Design review of a minibinder against a bacterial DUF2442 domain-containing protein

The binder covered a mixed surface on this bacterial DUF2442 domain-containing protein, where helices bearing aromatic side chains lay beside a strand with two acidic residues. All structures were computed, and each mutation's effect was judged from the predicted interface, with nothing measured in the laboratory.

Target sequence: MVKVISADPVENYKLKVVLSSGKQGIFDVAPYLDRGVFHELKDHDYFRRVKVAFGGVIWPHEQDFSADTIEFELREEVPSSTCKTSAA

Starting binder, 85 residues: SELSEEVIEEVEEAFEEAIEIVKERYPDASLRFRQVKALEILREMLKGFEARIAERAKEIFIESFHQTPETRKRLVRRGLRELLQ

Predicted complex (target, then binder):
Amino acid sequence: MVKVISADPVENYKLKVVLSSGKQGIFDVAPYLDRGVFHELKDHDYFRRVKVAFGGVIWPHEQDFSADTIEFELREEVPSSTCKTSAA
Amino acid sequence: SELSEEVIEEVEEAFEEAIEIVKERYPDASLRFRQVKALEILREMLKGFEARIAERAKEIFIESFHQTPETRKRLVRRGLRELLQ
Repeated sequence: MVKVISADPVENYKLKVVLSSGKQGIFDVAPYLDRGVFHELKDHDYFRRVKVAFGGVIWPHEQDFSADTIEFELREEVPSSTCKTSAA
Repeated sequence: SELSEEVIEEVEEAFEEAIEIVKERYPDASLRFRQVKALEILREMLKGFEARIAERAKEIFIESFHQTPETRKRLVRRGLRELLQ
């Protein structure tokens, strides 16, 4: 079961994500901002309050993304040039 | 009531089963394709339910497909409790 290890908010409604599989890259939240509860994420100060929880990422008012969604949509960065953290 | 909670639990279980089925059947398909197929499966699972329950459940499913199982469960409980009171 893949989990999110870390998620850091960056510009233009993106998260820099590391997964337990070792895969890492950019998850783009922008396509979801028109949907119901996700509209609140348009506020940049609120967007930055993201945390890792339930294996995915969550914001305080019940906006979250499952690890499956993140893994599938992740725009992978060059993995061979990054120093992999040893698996725990 | 206990009957309302049983219906809600059945809907919660149907959500997760539909998602698991499409993950197994279409492991390489896009998330949009899987969402469409999971909704089709969910619609079949809900055929025996009262129409207003099935329609509300489908709305919640579409909105929460990309969210965590914990949040989907919470959204189902809230949405159906509001409907059934």

On the helical side, binder Leu31 and Arg34 lay against target Phe72, binder His66 reached target Tyr32, and binder Lys23 formed a salt bridge with target Asp68. Along the strand, binder Gln67, Thr68 and Thr71 gathered around target Asp64, while binder Arg74 and Arg78 paired with target Glu62. Each step mutated the best design so far, called the parent, and was compared with it.

Step 1. K23A, R34P and E63L together ranked worse, and the variant could not be placed reliably on the target. The mutations removed the helix 1 lysine that paired with target Asp68, the helix 2 arginine resting on target Phe72, and a helix 3 glutamate that grazed target Phe38. Proline may also have distorted helix 2, but no single cause was isolated.

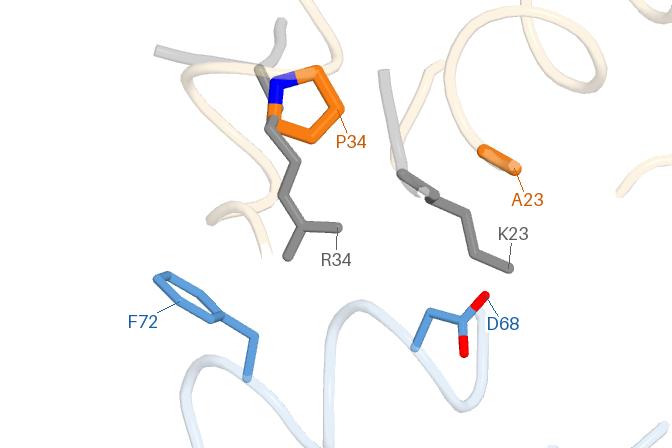
R34P and K23A near target Asp68 and Phe72, with old side chains in gray, new ones in orange and target residues in blue. In every panel, a dashed line is a polar contact in that particular model; only those that persist from model to model count as bonds in the text.

Step 2. Q67M left the ranking essentially unchanged and was not kept. In the binder loop between helices 3 and 4, methionine preserved glutamine's packing against target Phe38 and Asp64 but gave up its hydrogen bonds to Asp64 and the Glu62 backbone. Binder Thr68 gained contact with target Ser66. Either those bonds mattered little or the altered packing offset their loss.

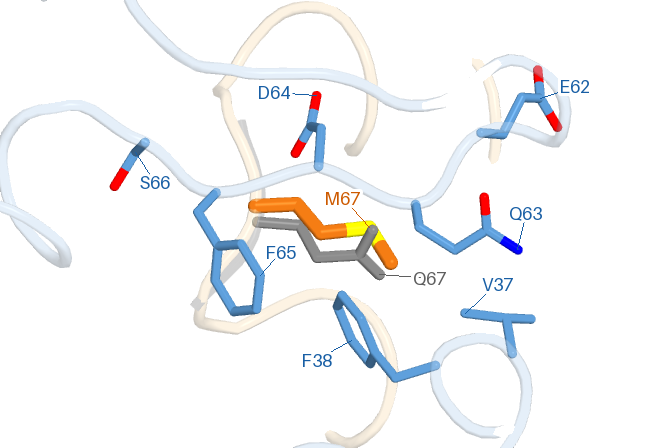
Q67M among target residues including Phe38, Glu62, Asp64 and Ser66.

Step 3. K23Y, Q67F and T68R were predicted to destabilize the complex severely, leaving no dependable pose. They replaced the salt-bridge partner of target Asp68 and two loop side chains that hydrogen-bonded to target Asp64. Bulkier residues may have crowded the loop against the strand, although the three effects could not be separated.

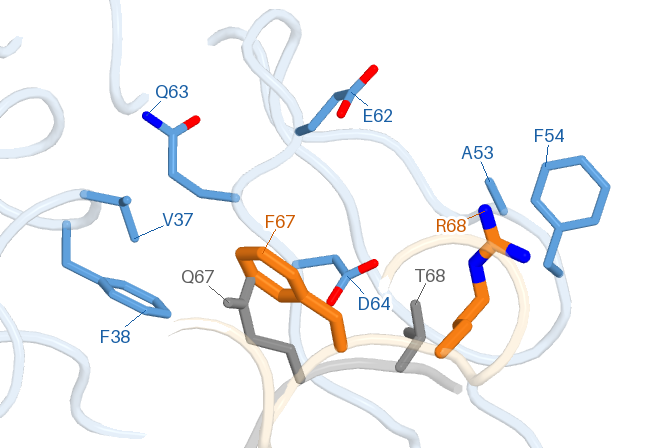
Q67F and T68R near target Phe38, Phe54, Glu62 and Asp64.

Step 4. H66F ranked better and became the parent. This helix 3 residue kept its backbone hydrogen bonds to target Ser66 and Thr69 and its packing against Tyr32 and Thr69, while trading contact with target Phe65 for Arg35. The larger, less polar ring probably suited these aromatic surroundings, since burying histidine strips water from its polar nitrogens.

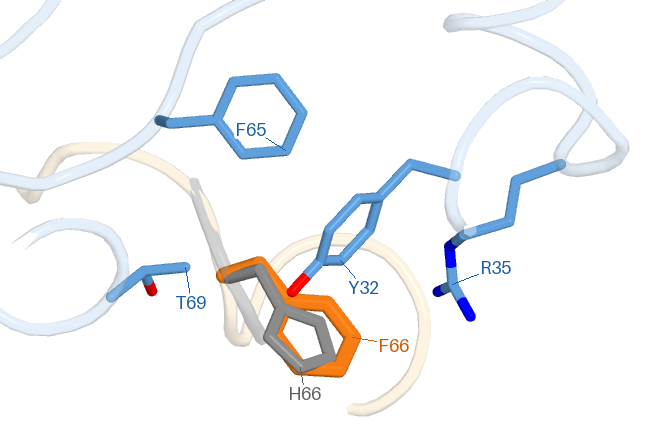
H66F with target Tyr32, Arg35, Phe65 and Thr69.

Step 5. F65H ranked far worse than the new parent. Neither phenylalanine nor histidine at this position in binder helix 3 touched the target consistently, so the contacts did not explain the result. The phenylalanine may have supported the binder's own fold next to the interface.

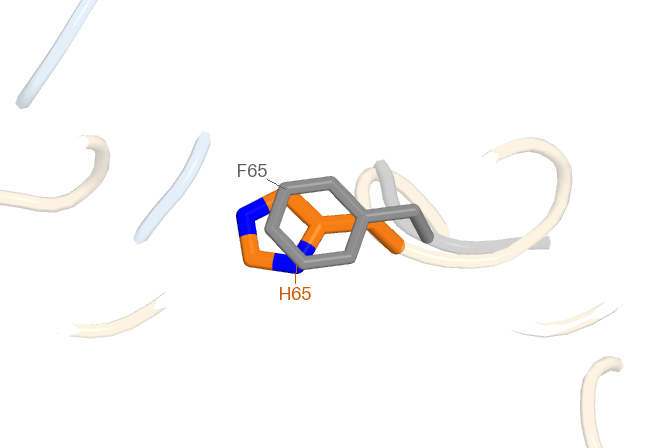
F65H on the binder, with no target residue near enough to be drawn.

Step 6. T71G was predicted to destabilize the complex greatly. Threonine in binder helix 4 had both hydrogen-bonded to target Asp64 and packed against it, and with glycine there the binder found no convincing placement. Glycine has no side chain to serve either role, and its flexibility may also have loosened the helix.

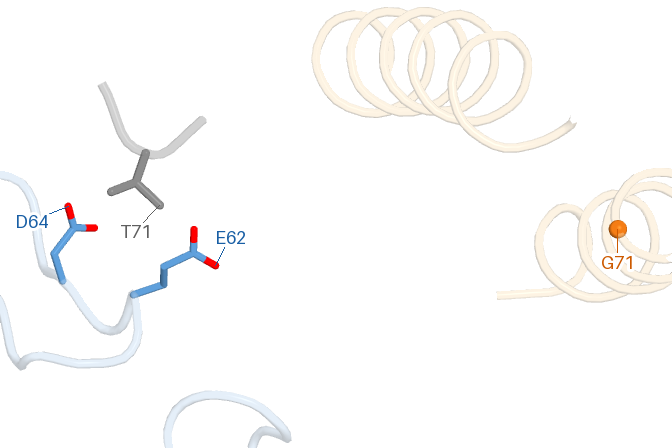
T71G laid onto the parent's pose, beside target Glu62 and Asp64.

Step 7. E63V with Q67M ranked better, and both were carried forward. In binder helix 3, glutamate had brushed target Arg35, whereas valine lightly touched target Val37 and Phe38. Methionine again kept the packing against target Phe38 and Asp64 without glutamine's hydrogen bonds. A more hydrophobic surface facing Phe38 plausibly helped. Step 2 hinted that valine made the difference, but it used another parent and so did not settle the question.

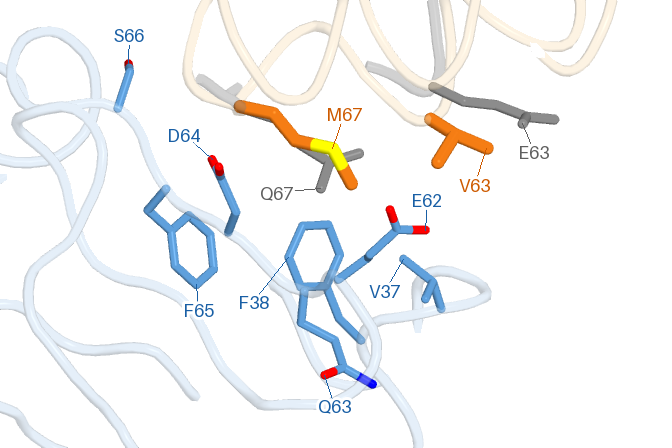
Q67M and E63V near target Val37, Phe38 and Asp64.

Step 8. Q35D and M67F ranked far worse, with no trustworthy arrangement of the two chains. Binder Gln35 in helix 2 had only skimmed target Arg35, while binder Met67 had rested against target Phe38 and Asp64. A rigid ring may have fitted that space poorly, in keeping with step 3, but phenylalanine was never tried there alone.

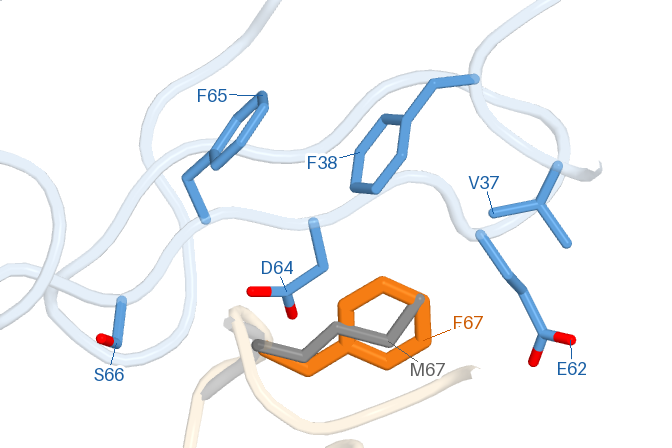
M67F with target Val37, Phe38, Glu62 and Asp64 nearby.

Step 9. A29E, R34G and M67R were predicted to destabilize the complex. Binder loop residue 29 still only grazed target Phe72, and glycine lost the arginine's packing on that ring. Binder Arg67 kept methionine's contacts and added a salt bridge to target Asp64 and hydrogen bonds to the Glu62 and Asp64 backbone. Nearby, binder Phe66 exchanged target Arg35 for Phe38 and Phe65. The loss at Phe72 may have outweighed the new polar contacts.

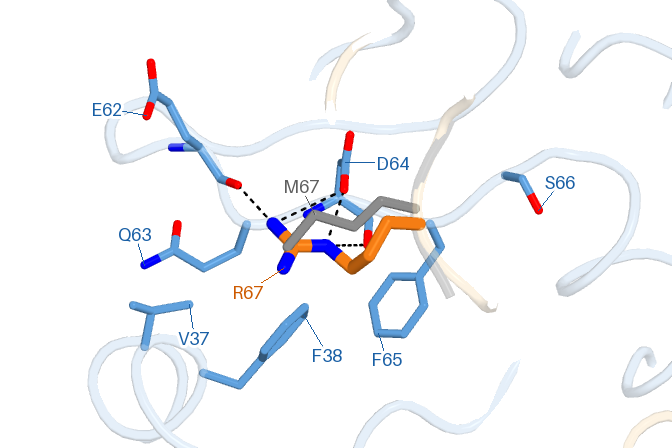
M67R alongside target Phe38, Glu62 and Asp64.

Step 10. T68S was predicted to stabilize the complex and was retained. Serine in this binder loop kept both the backbone and side-chain hydrogen bonds to target Asp64, while shedding threonine's packing against target Phe54, Asp64 and Ser66. The hydroxyl appeared to be the useful part, and removing the methyl group may have eased a tight fit.

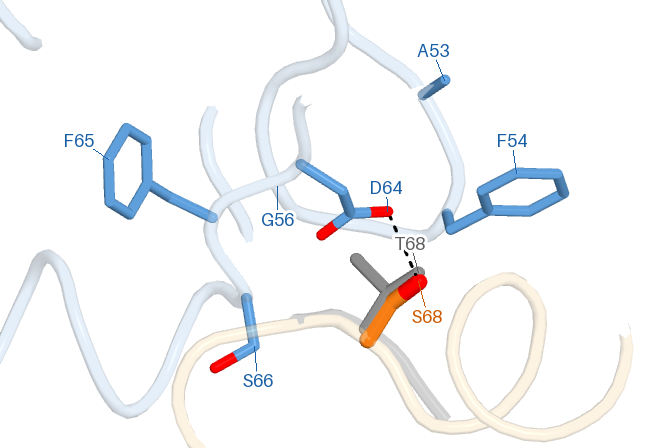
T68S near target Phe54, Asp64 and Ser66.

Step 11. With L31F, the design ranked far worse. Leucine in binder helix 2 had nestled against target Thr69, Phe72 and Glu73, and phenylalanine kept the first two but lost Glu73. Since both side chains are hydrophobic, shape was the likelier issue, with a branched residue fitting this helical surface more closely than a flat ring.

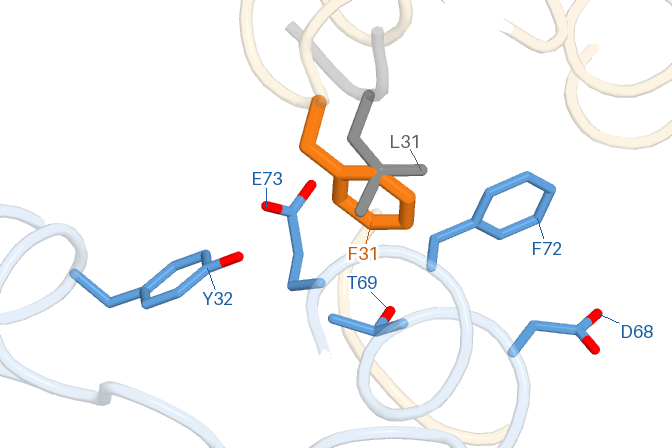
L31F against target Thr69, Phe72 and Glu73.

Step 12. R34I ranked far worse as well. Arginine in binder helix 2 had lain against target Phe72, but isoleucine made no lasting contact with the target. A long side chain with a flat, positively charged tip can sit favorably on an aromatic ring, and isoleucine probably lacked the reach to replace it.

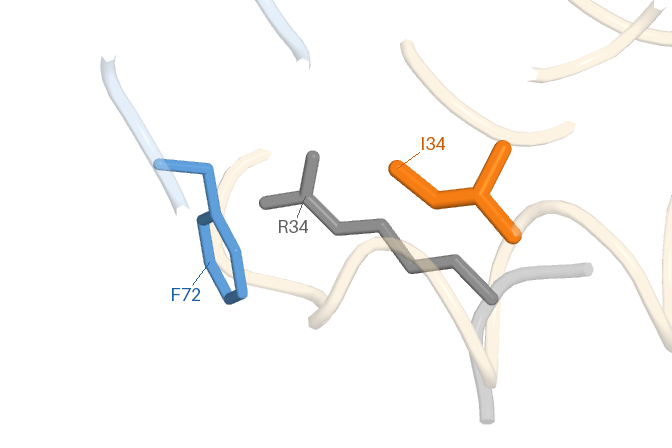
R34I beside target Phe72.

Step 13. S30V and T71K were predicted to destabilize the complex sharply, and the binder's position became uncertain. Binder Ser30, in a loop, had made only glancing contact with target Phe72, whereas binder Thr71 had hydrogen-bonded to target Asp64. Lysine offered a complementary charge but may have been too long for that site. This agreed with the need for threonine suggested by step 6, though S30V could have contributed.

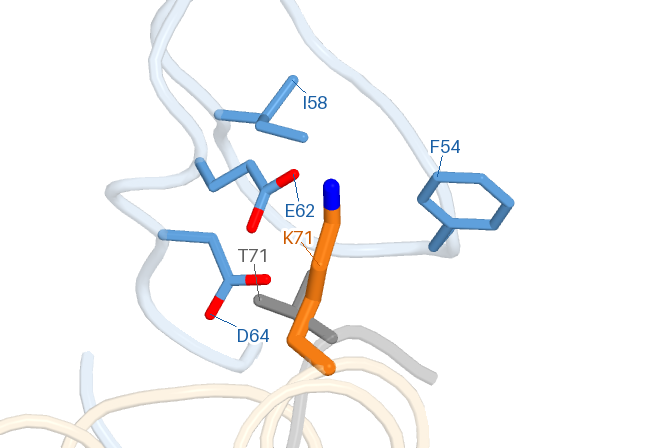
T71K with target Phe54, Ile58, Glu62 and Asp64.

Step 14. M67S ranked far worse and gave no reliable model of the complex. Methionine had spanned target Phe38 and Asp64, as had glutamine before it. Because polar glutamine had served about equally well in step 2, serine's short length was a likelier problem than its polarity.

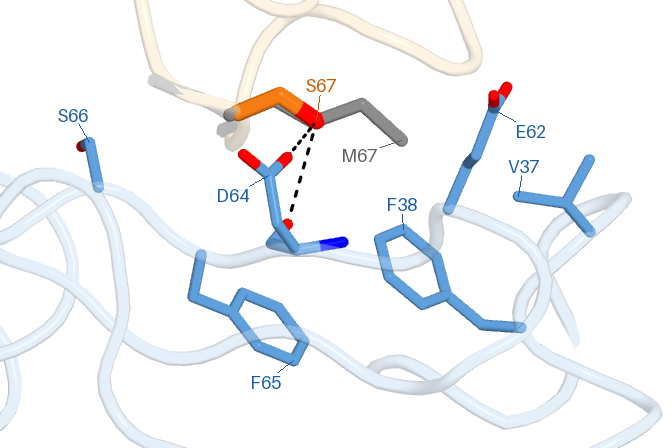
M67S near target Val37, Phe38 and Asp64.

Step 15. The combination of A29L, R34I and M67K ranked far worse, again without a settled pose. In the parent, binder Ala29 and Arg34 had met target Phe72, the alanine only faintly, and binder Met67 had packed against target Phe38 and Asp64. R34I had already caused a large drop by itself, so little could be concluded about the other two mutations.

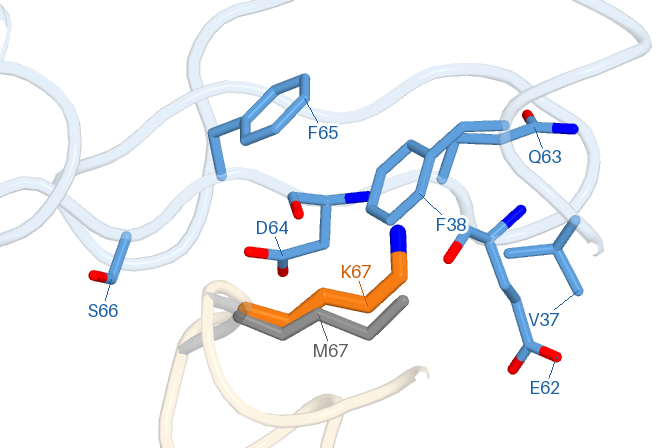
M67K laid onto the parent's pose, near target Phe38, Glu62 and Asp64.

Step 16. A29E, R32D and K47S were predicted to stabilize the complex, and all three entered the parent. Binder Arg32 in helix 2 had placed a positive charge close to target Arg35, and aspartate replaced that likely repulsion with a salt bridge. In the binder's loops, residue 29 stayed marginal to target Phe72 and residue 47 had no regular target contact before or after. Binder Phe66 lost its packing against target Thr69. The charge reversal was the most plausible explanation, though it was not tested alone.

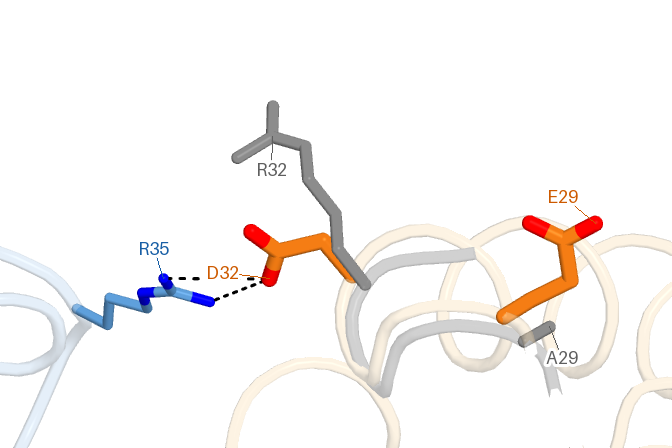
R32D and A29E with target Arg35.

Step 17. D32E and R74Q ranked far worse. Glutamate kept the negative charge at binder position 32 but lost the salt bridge to target Arg35, perhaps because its extra length spoiled the geometry. In binder helix 4, glutamine reduced a salt bridge with target Glu62 to a faint touch. Binder Arg34 also left target Phe72, and binder Phe66 left target Phe65 while gaining a hydrogen bond to target Ser66. Either mutation could have driven the decline.

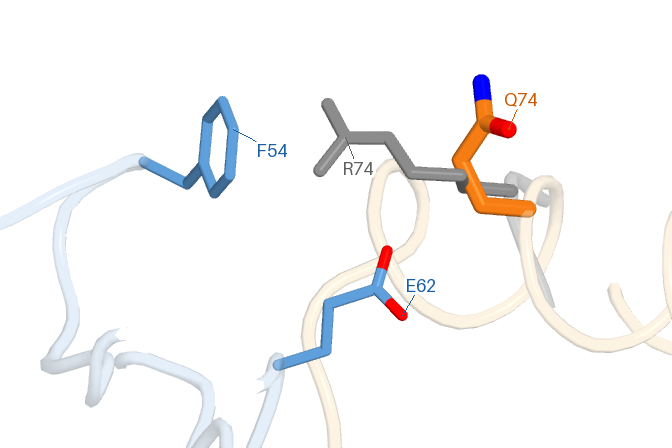
R74Q near target Phe54 and Glu62.

Step 18. E29G with F66I was predicted to destabilize the complex. Binder loop residue 29 remained at the fringe of target Phe72. Isoleucine kept the packing against target Tyr32 and Phe65 and the backbone hydrogen bonds, lost target Arg35, and gained packing against target Phe38 and Thr69 and a further bond to Ser66. These contacts did not readily explain the drop, which might have reflected the missing aromatic ring or a looser glycine loop.

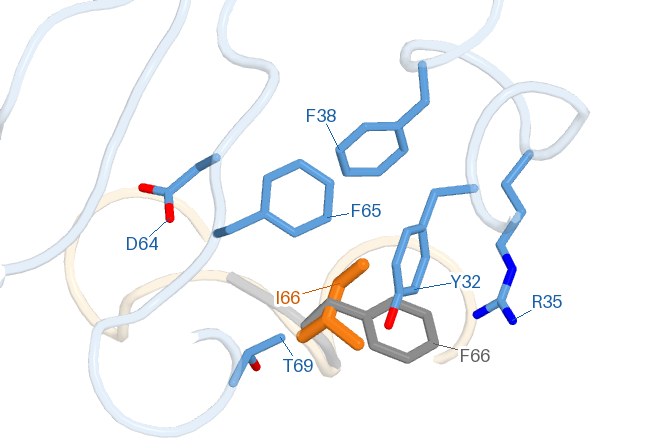
F66I among target Tyr32, Arg35, Phe38, Phe65 and Thr69.

The best design overall came from step 16 and carried A29E, R32D, K47S, E63V, H66F, Q67M and T68S. It ranked far better than the starting binder, and its interface was predicted with confidence.

Final binder: SELSEEVIEEVEEAFEEAIEIVKERYPDESLDFRQVKALEILREMLSGFEARIAERAKEIFIVSFFMSPETRKRLVRRGLRELLQ

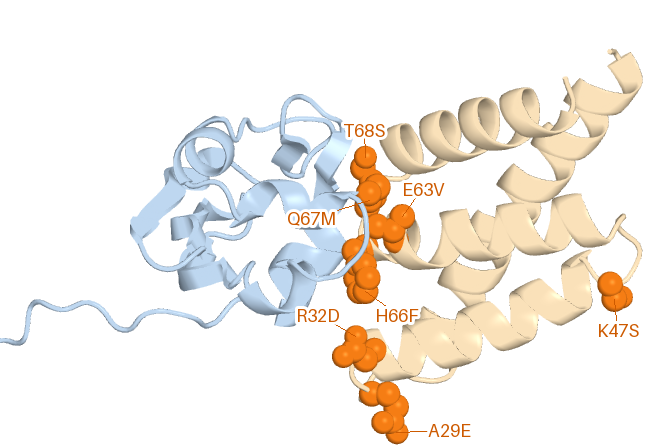
The whole final complex, with the target in pale blue, the binder in pale orange and side chains that differ from the start as orange spheres.

Along the target's acidic strand, the predictions favored small hydroxyl side chains around Asp64, supplied by binder Ser68 and Thr71, and positive partners for Glu62, supplied by binder Arg74 and Arg78 (the latter never varied). Binder position 67 called for a long, flexible side chain such as methionine, spanning target Asp64 and Phe38. In the final model, binder Val63 also packed against that ring, and binder Glu70 against target Phe54.

On the helical side, they favored phenylalanine at binder position 66, with its ring against target Tyr32 and its backbone bonded to target Ser66 and Thr69. Target Phe72 was best covered by binder Leu31 and Arg34. Opposite charges completed the interface, with binder Asp32 facing target Arg35 and binder Lys23 facing target Asp68, although both positions were changed only in combinations.

The clearest things to avoid in the binder, each predicted from a single mutation, were phenylalanine at 31, isoleucine at 34, serine at 67, glycine at 71 and histidine in place of Phe65, despite that residue's lack of steady target contact. Combined mutations cast more tentative doubt on a ring at 67, long basic residues at 68 or 71, and a positive charge beside target Arg35. Across the interface, side-chain length and shape appeared to matter more to the predictions than simply adding contacts.